# Editing a minibinder against an SMI1/KNR4 family protein

The starting design was a 92-residue minibinder that laid its first two helices against an SMI1/KNR4 family protein from Capnocytophaga. All structures and binding outcomes here were computed by a model, and none was measured experimentally.

Target sequence: MEIDKNYIEEKMVTLPNGLGKSSNRVQNEWITSKEEKFGIVLPDEYKWFVQHYDFIVLWGEPTKTIFPIELQDEADQDIFNTYFWNLELDETNKDRLFFLESEIGSFFFEIKNGIASDEVYFCESPDDEYSLYAPTFFSFLEKEISHYYSEQA

Starting design: MKEEIKRKKEIWKEVRKKLREEGKIDPALLMRVLYLQAKILKASQELKDEEGIDNSVGLELDKDNNITVVAYGEFDPEKVAEKIQEKVNKLQ

The predicted pose of the binder on its target:
């Protein structure tokens, strides 16, 4: 039922070619500053993950993470810049905080009253109907790691 | 500035697609490429905004995964590349 940090750490160790190596690149100050700037509080599990592993490659795409503040306006792989760019392109998904955009579709947290959901949702196109994909970010990771990266591969 | 955002998103898509197709999914290399791409785009914009030098920049990977910054502009391309590199070196 509950997937905790220890379970995620165990799964990340099994990833091939150093893909599960821990990282300390993402600074907490970048996260808190951007949460204040955009008025959006990120899920705790996602914040923990980016601060300890940065990103994971799923479906051939790196998950969005947090870039230094001085690179905010140029970094496609920053989750907040992705949100800003989506709004600037007159996209109607102001309540969707996308953290993985892939050929099969996109995964996002839903924003309500400045709080990004614990739940992970999926849509095939940004304007399409969406469905609940996983109850939490860690559950999403467990599901995708099991699906995409075989423990016995 | 919607067209510029679209152009930047397309550049990023092509970089990720090329890395994926070449099977070069080393997370450390991937982050280095993504970081450098963001830095050169920032440096290019600063060169335009602060010095008035129109320019275009990109990255190239050779078969051994060596990364080369490619720059163009209305001035000497080598001088533009030097200025871009100088600005990149100041970014974190």
């Amino acid at each position: 039922m509950e997937i905790d940090k220890n379970y995620i750490e165990e799964k990340m160790v099994t990833l091939p070619n150093g893909l599960g190596k821990s990282s300390n690149r993402v600074q907490n100050e970048w996260i808190t500053s951007k949460e204040e700037k955009f008025g959006i509080v990120l899920p705790d599990e996602y914040k923990w993950f980016v601060q300890h592993y940065d990103f994971i490659v799923l479906w051939g795409e790196p998950t969005k993470t947090i870039f230094p503040i001085e690179l905010q306006d140029e970094a496609d792989q920053d989750i907040f810049n992705t949100y800003f760019w989506n709004l600037e392109l007159d996209e109607t998904n102001k309540d969707r905080l996308f953290f993985l955009e892939s050929e099969i579709g996109s995964f996002f947290f839903e924003i309500k009253n400045g709080i990004a959901s614990d739940e992970v949702y999926f849509c095939e196109s940004p304007d399409d109907e969406y469905s609940l994909y996983a109850p939490t970010f860690f559950s999403f990771l467990e599901k995708e790691i099991s699906h995409y990266y075989s423990e016995q591969a | 500035m919607k067209e510029e955002i679209k152009r930047k998103k397309e550049i990023w898509k092509e970089v990720r697609k090329k890395l994926r197709e070449e099977g070069k999914i080393d997370p450390a290399l991937l982050m280095r490429v993504l970081y450098l791409q963001a830095k050169i785009l920032k440096a290019s914009q600063e060169l335009k905004d602060e010095e008035g030098i129109d320019n275009s920049v990109g990255l190239e990977l050779d078969k051994d995964n060596n990364i080369t910054v490619v720059a163009y502009g209305e001035f000497d391309p080598e001088k533009v590349a030097e200025k871009i590199q100088e600005k990149v070196n100041k970014l974190q």

The binder's first helix ran past target Trp85 and Leu89, and its lysines and arginines reached several acidic target residues. The second helix rested on a largely nonpolar surface formed by target Phe55, Pro62, Phe67, Pro68 and Leu71, with target Arg25 alongside. Each variant carried one binder edit and was compared with the parent sequence, the best design up to that point.

## Leucine 34 to glutamine

Changing leucine 34 to glutamine, in the second helix, outperformed the starting design in silico. Leucine had touched only target Gln77, whereas glutamine also reached target Phe67. Its longer reach may have helped, even though binder Leu30 lost contact with target Pro62. This variant became the parent sequence.

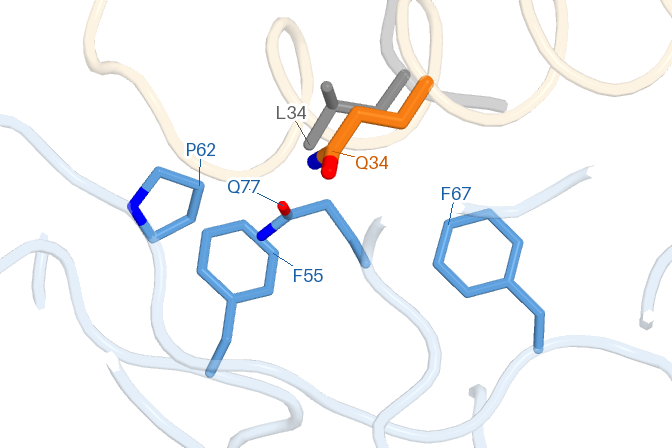
Binder leucine 34 to glutamine, with the old side chain gray, the new one orange, and target Phe55, Pro62, Phe67 and Gln77 blue. The close-ups each come from a single predicted structure, whose polar contacts are dashed; some don't hold up in repeat predictions, and the text doesn't count them.

## Lysine 8 to isoleucine

In the first helix, lysine 8 to isoleucine underperformed badly in silico and was dropped. Lysine had formed a salt bridge with target Glu74 and leaned on target Trp85. The model could not place the variant with confidence, leaving no reliable contacts to explain the loss.

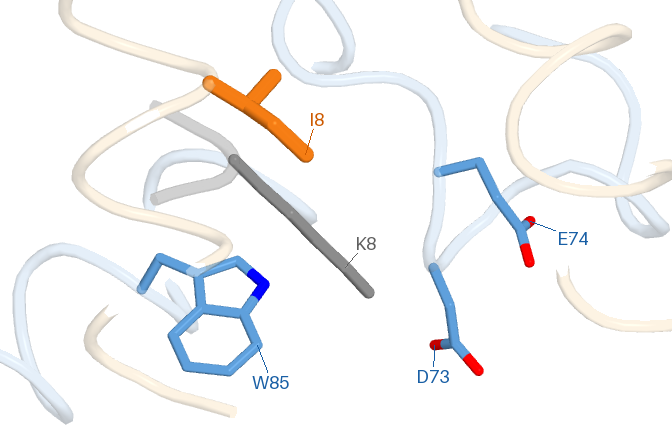
Lysine 8 to isoleucine beside target Asp73, Glu74 and Trp85.

## Tyrosine 35 to phenylalanine

The tyrosine 35 to phenylalanine variant underperformed in silico and was discarded. This second-helix ring still lay against target Arg25, Phe67 and Pro68, and now touched target Leu71. Without the hydroxyl, however, the hydrogen bond to Arg25 was gone, a likely cost. Binder Met31 also lost contact with target Phe67.

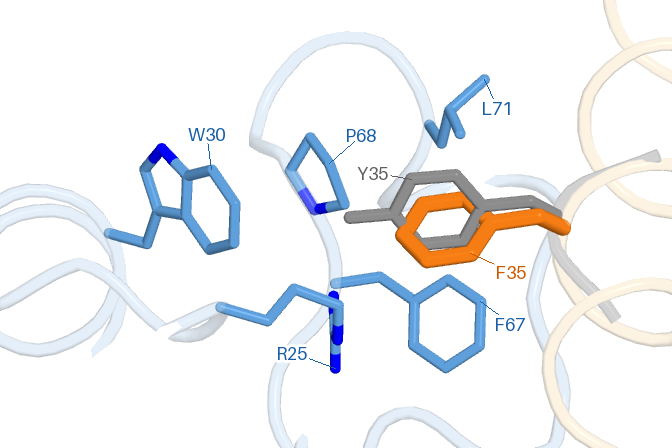
Tyrosine 35 to phenylalanine among target Arg25, Trp30, Phe67, Pro68 and Leu71.

## Methionine 31 to leucine

One helical turn earlier, methionine 31 to leucine outperformed the parent sequence in silico and was carried forward. Leucine kept target Arg25 and Phe55 but gave up target Phe67. The benefit may have been indirect: binder Leu30 regained target Pro62, binder Gln34 hydrogen-bonded to the backbone of target Gln77, and binder Arg20 paired with target Glu103.

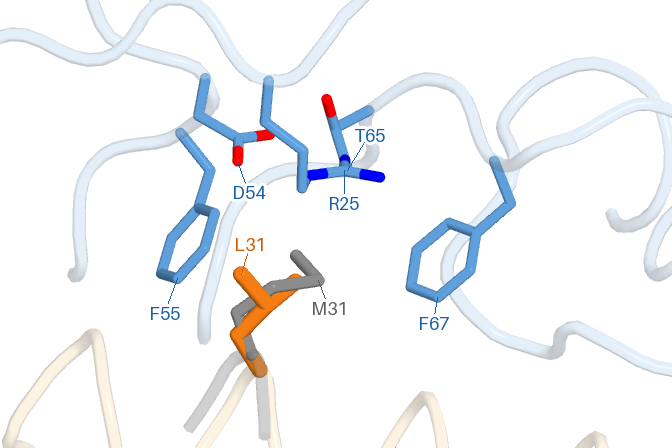
Methionine 31 to leucine near target Arg25, Asp54, Phe55 and Phe67.

## Lysine 8 to tyrosine

Lysine 8 to tyrosine performed on a par with the parent sequence in silico and was not adopted. Tyrosine held no lasting target contact, while binder Lys9 traded target Asn86 for Asp76 and Asn81. The bridge to target Glu74 therefore seemed dispensable. Isoleucine's earlier result might instead reflect its branching near the backbone, which suits helices less well.

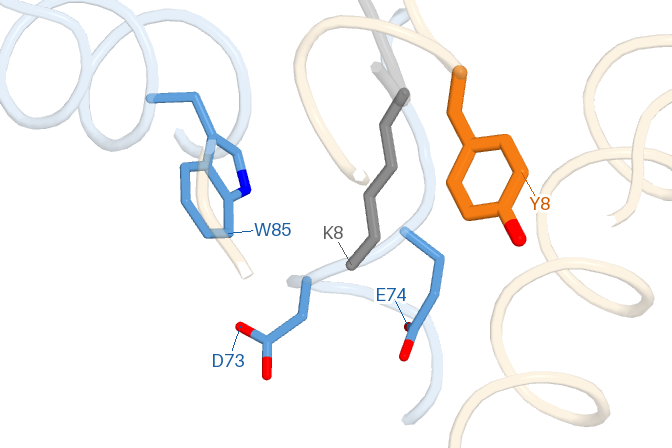
Lysine 8 to tyrosine beside target Asp73, Glu74 and Trp85.

## Tyrosine 35 to glutamate

With tyrosine 35 changed to glutamate, the design underperformed by a wide margin in silico, so tyrosine stayed. Glutamate retained only target Phe67, losing target Arg25, Pro68 and Leu71. In this pose, a charge without a partner had replaced a well-packed ring, which probably explained the drop.

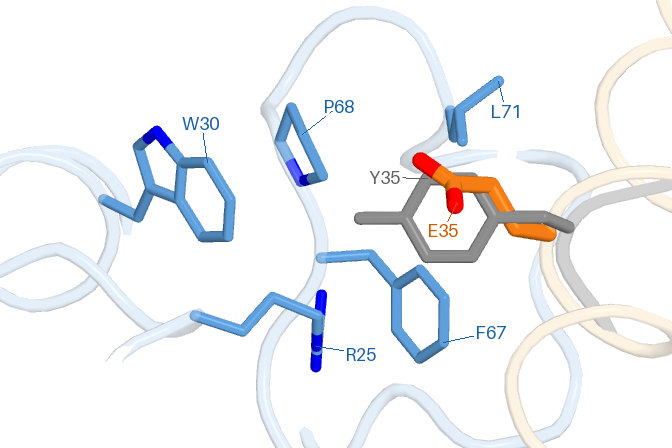
Tyrosine 35 to glutamate among target Arg25, Phe67, Pro68 and Leu71.

## Arginine 20 to serine

Arginine 20 to serine, late in the first helix, underperformed in silico and was rejected. Arginine had rested on target Gly60 and formed salt bridges with target Glu61 and Glu103. Serine made no stable contact, presumably being too short to reach this acidic patch and lacking the complementary charge.

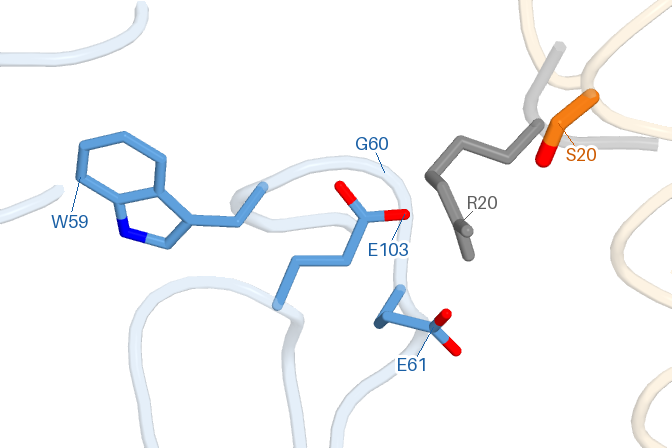
Arginine 20 to serine facing target Trp59, Gly60, Glu61 and Glu103.

## Lysine 9 to phenylalanine

The edit of lysine 9 to phenylalanine underperformed severely in silico and was set aside. From the first helix, lysine had lain along target Trp85 and Leu89 and hydrogen-bonded to target Asn86. The variant's placement was too uncertain to interpret, though a rigid nonpolar ring may suit this partly polar site poorly.

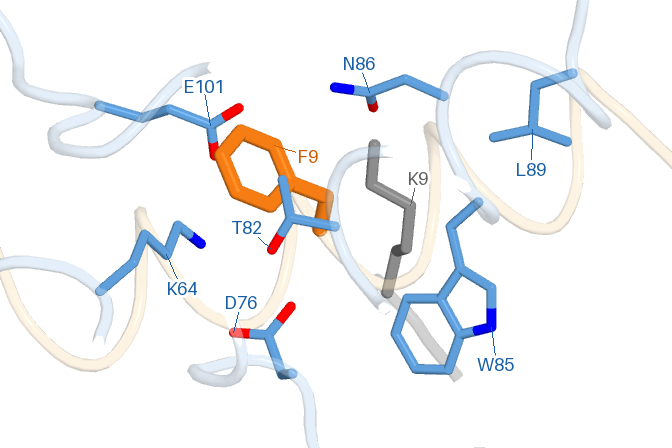
Lysine 9 to phenylalanine, with the variant laid onto the earlier pose near target Asp76, Trp85, Asn86 and Leu89.

## Tyrosine 35 to phenylalanine, with Leu31 present

Tried on the updated parent sequence, tyrosine 35 to phenylalanine again underperformed in silico and was dropped. The ring kept all of tyrosine's packing partners but could not hydrogen-bond to target Arg25, and binder Leu30 lost target Pro62. The repeat strengthened the case for a polar contact with Arg25.

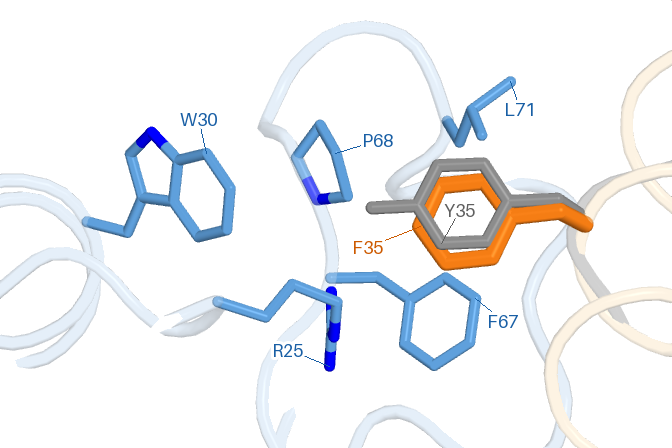
Tyrosine 35 to phenylalanine among target Arg25, Phe67, Pro68 and Leu71.

## Glutamine 34 to phenylalanine

Glutamine 34 to phenylalanine outperformed in silico, giving a new parent sequence. The ring gave up the backbone hydrogen bond to target Gln77 but still touched that residue and target Phe67, and took over target Pro62 from binder Leu30. As with the earlier edit here, filling more of the site appeared to help. Elsewhere, binder Lys9 gained a salt bridge with target Glu91, and binder Trp12 settled against target Glu74 and Ala75.

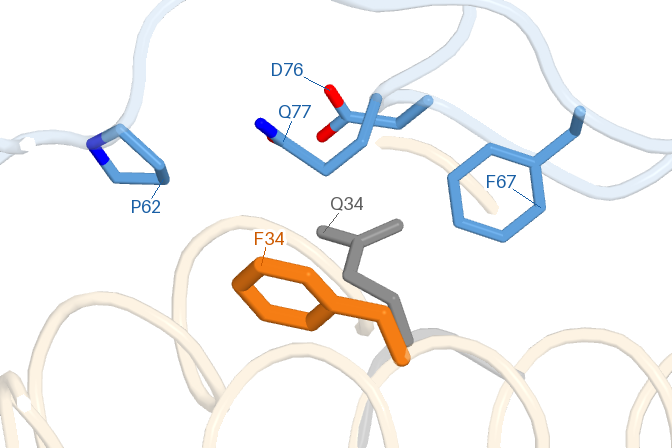
Glutamine 34 to phenylalanine beside target Pro62, Phe67, Asp76 and Gln77.

## Asparagine 89 to aspartate

Asparagine 89 to aspartate, in the third helix, made no appreciable difference in silico and was not kept. Neither side chain engaged the target consistently, so the added charge probably had little to act on.

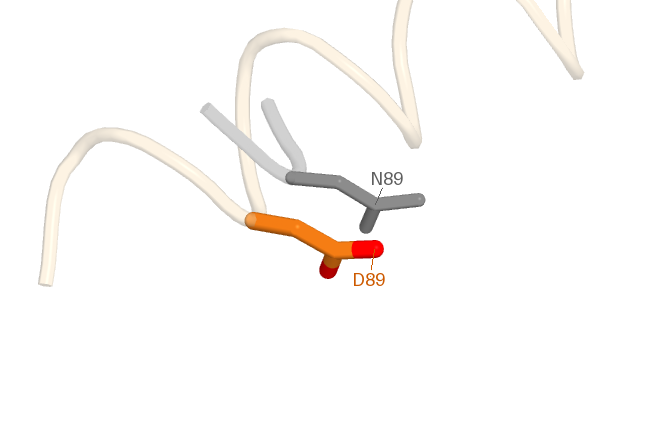
Asparagine 89 to aspartate, with no target residue close enough to be drawn.

## Isoleucine 5 to glutamine

Near the start of the first helix, isoleucine 5 to glutamine underperformed in silico, and isoleucine remained. It had nestled against target Trp85, Glu88 and Leu89, whereas glutamine touched only Trp85. A polar amide was probably a poorer cover for this greasy patch. Binder Arg16 also lost its bridge to target Glu61.

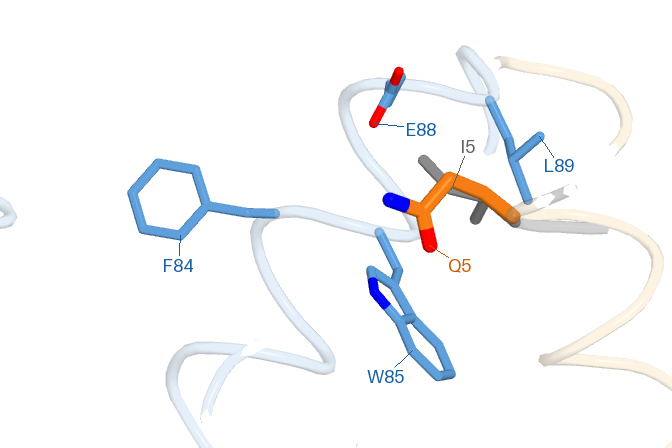
Isoleucine 5 to glutamine against target Phe84, Trp85, Glu88 and Leu89.

## Lysine 9 to tyrosine

The lysine 9 to tyrosine variant underperformed sharply in silico and was discarded. Lysine's packing on target Trp85, hydrogen bond to target Asn86 and salt bridge with target Glu91 gave way to contact with target Asp76 alone. Binder Ile5 also came away from target Glu88 and Leu89. Both aromatic results suggested a preference for a slender, positive side chain here.

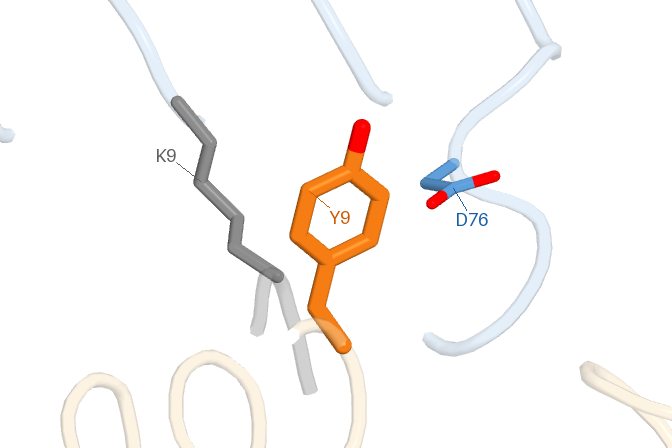
Lysine 9 to tyrosine near target Asp76, with the old binder laid onto the new pose.

## Leucine 31 to glutamine

Leucine 31 to glutamine roughly matched the parent sequence in silico and was not carried forward. Glutamine preserved the packing on target Arg25 and Phe55 and added hydrogen bonds to target Arg25 and Asp54. Meanwhile, binder Tyr35 lost Arg25 and binder Phe34 lost target Phe67, so gains and losses may have cancelled.

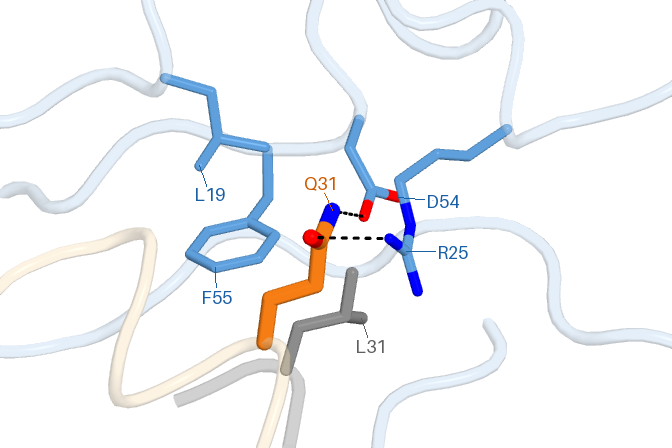
Leucine 31 to glutamine near target Leu19, Arg25, Asp54 and Phe55.

## Leucine 30 to tyrosine

Changing leucine 30 to tyrosine left performance about level in silico, and leucine was retained. The larger second-helix side chain extended from target Phe55 to Val57 and Pro62. Any benefit may have been offset by the loss of salt bridges to target Asp90, Glu91 and Glu103, despite a new one to target Asp76.

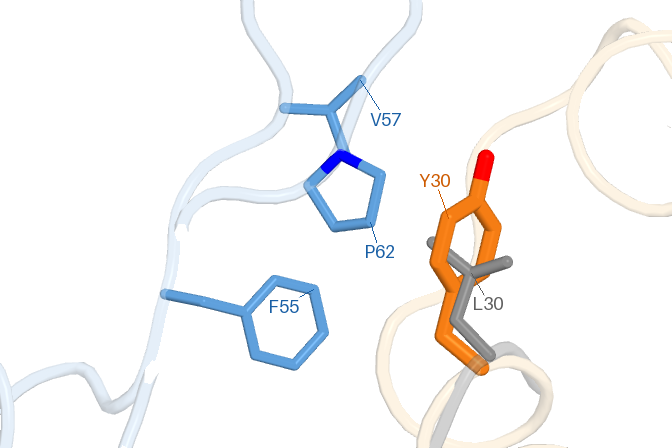
Leucine 30 to tyrosine against target Phe55, Val57 and Pro62.

## Lysine 2 to histidine

At the tip of the first helix, lysine 2 to histidine neither outperformed nor underperformed in silico, so lysine stayed. Both residues touched target Leu89. Histidine exchanged a salt bridge with target Asp90 for a hydrogen bond to the backbone of target Glu88, apparently an even trade.

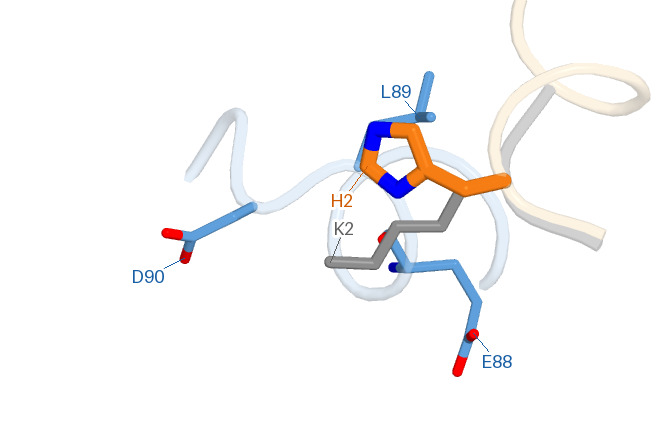
Lysine 2 to histidine beside target Glu88, Leu89 and Asp90.

## Tyrosine 35 to glutamate, with Phe34 present

This time, tyrosine 35 to glutamate ran about even with the parent sequence in silico, and it was not adopted. Glutamate lost the ring's packing but formed a salt bridge with target Arg25, which it had not done beside binder Gln34. That pairing, perhaps helped by binder Phe34 covering the nearby surface, may explain why the same edit fared so differently.

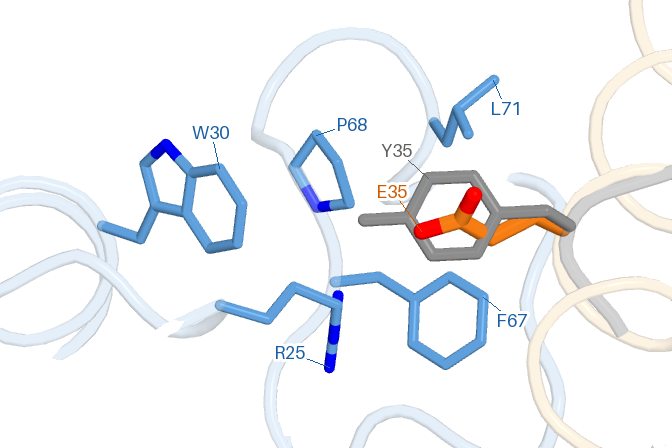
Tyrosine 35 to glutamate among target Arg25, Phe67, Pro68 and Leu71.

## What this target wants from a binder

The best design combined methionine 31 to leucine with leucine 34 to phenylalanine, reached by way of glutamine. It far outperformed the starting design in silico, and its interface was predicted with confidence.

Final design: MKEEIKRKKEIWKEVRKKLREEGKIDPALLLRVFYLQAKILKASQELKDEEGIDNSVGLELDKDNNITVVAYGEFDPEKVAEKIQEKVNKLQ

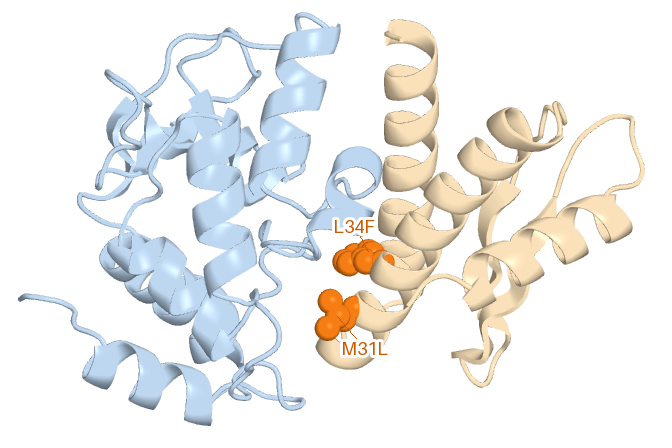
The final complex, with the target pale blue, the binder pale orange and the side chains that differ from the start as orange spheres.

On the binder's second helix, the predictions favor an aromatic ring at position 34, spanning target Pro62, Phe67 and Gln77, and leucine or glutamine at position 31. Position 35 does best with a polar group that reaches target Arg25. Tyrosine offered this along with packing, whereas glutamate was tolerated in only one setting.

On the first helix, they favor nonpolar Ile5 against target Trp85 and Leu89, Lys9 near target Asn86 and Glu91, and Arg20 at target Glu61 and Glu103. Binder Trp12 and Arg16 also made extensive contacts but were never edited. Binder positions 2, 30 and 89 each accepted an alternative without gain.

The predictions argue against aromatic rings at binder position 9, isoleucine at 8, glutamine at 5, serine at 20 and phenylalanine at 35.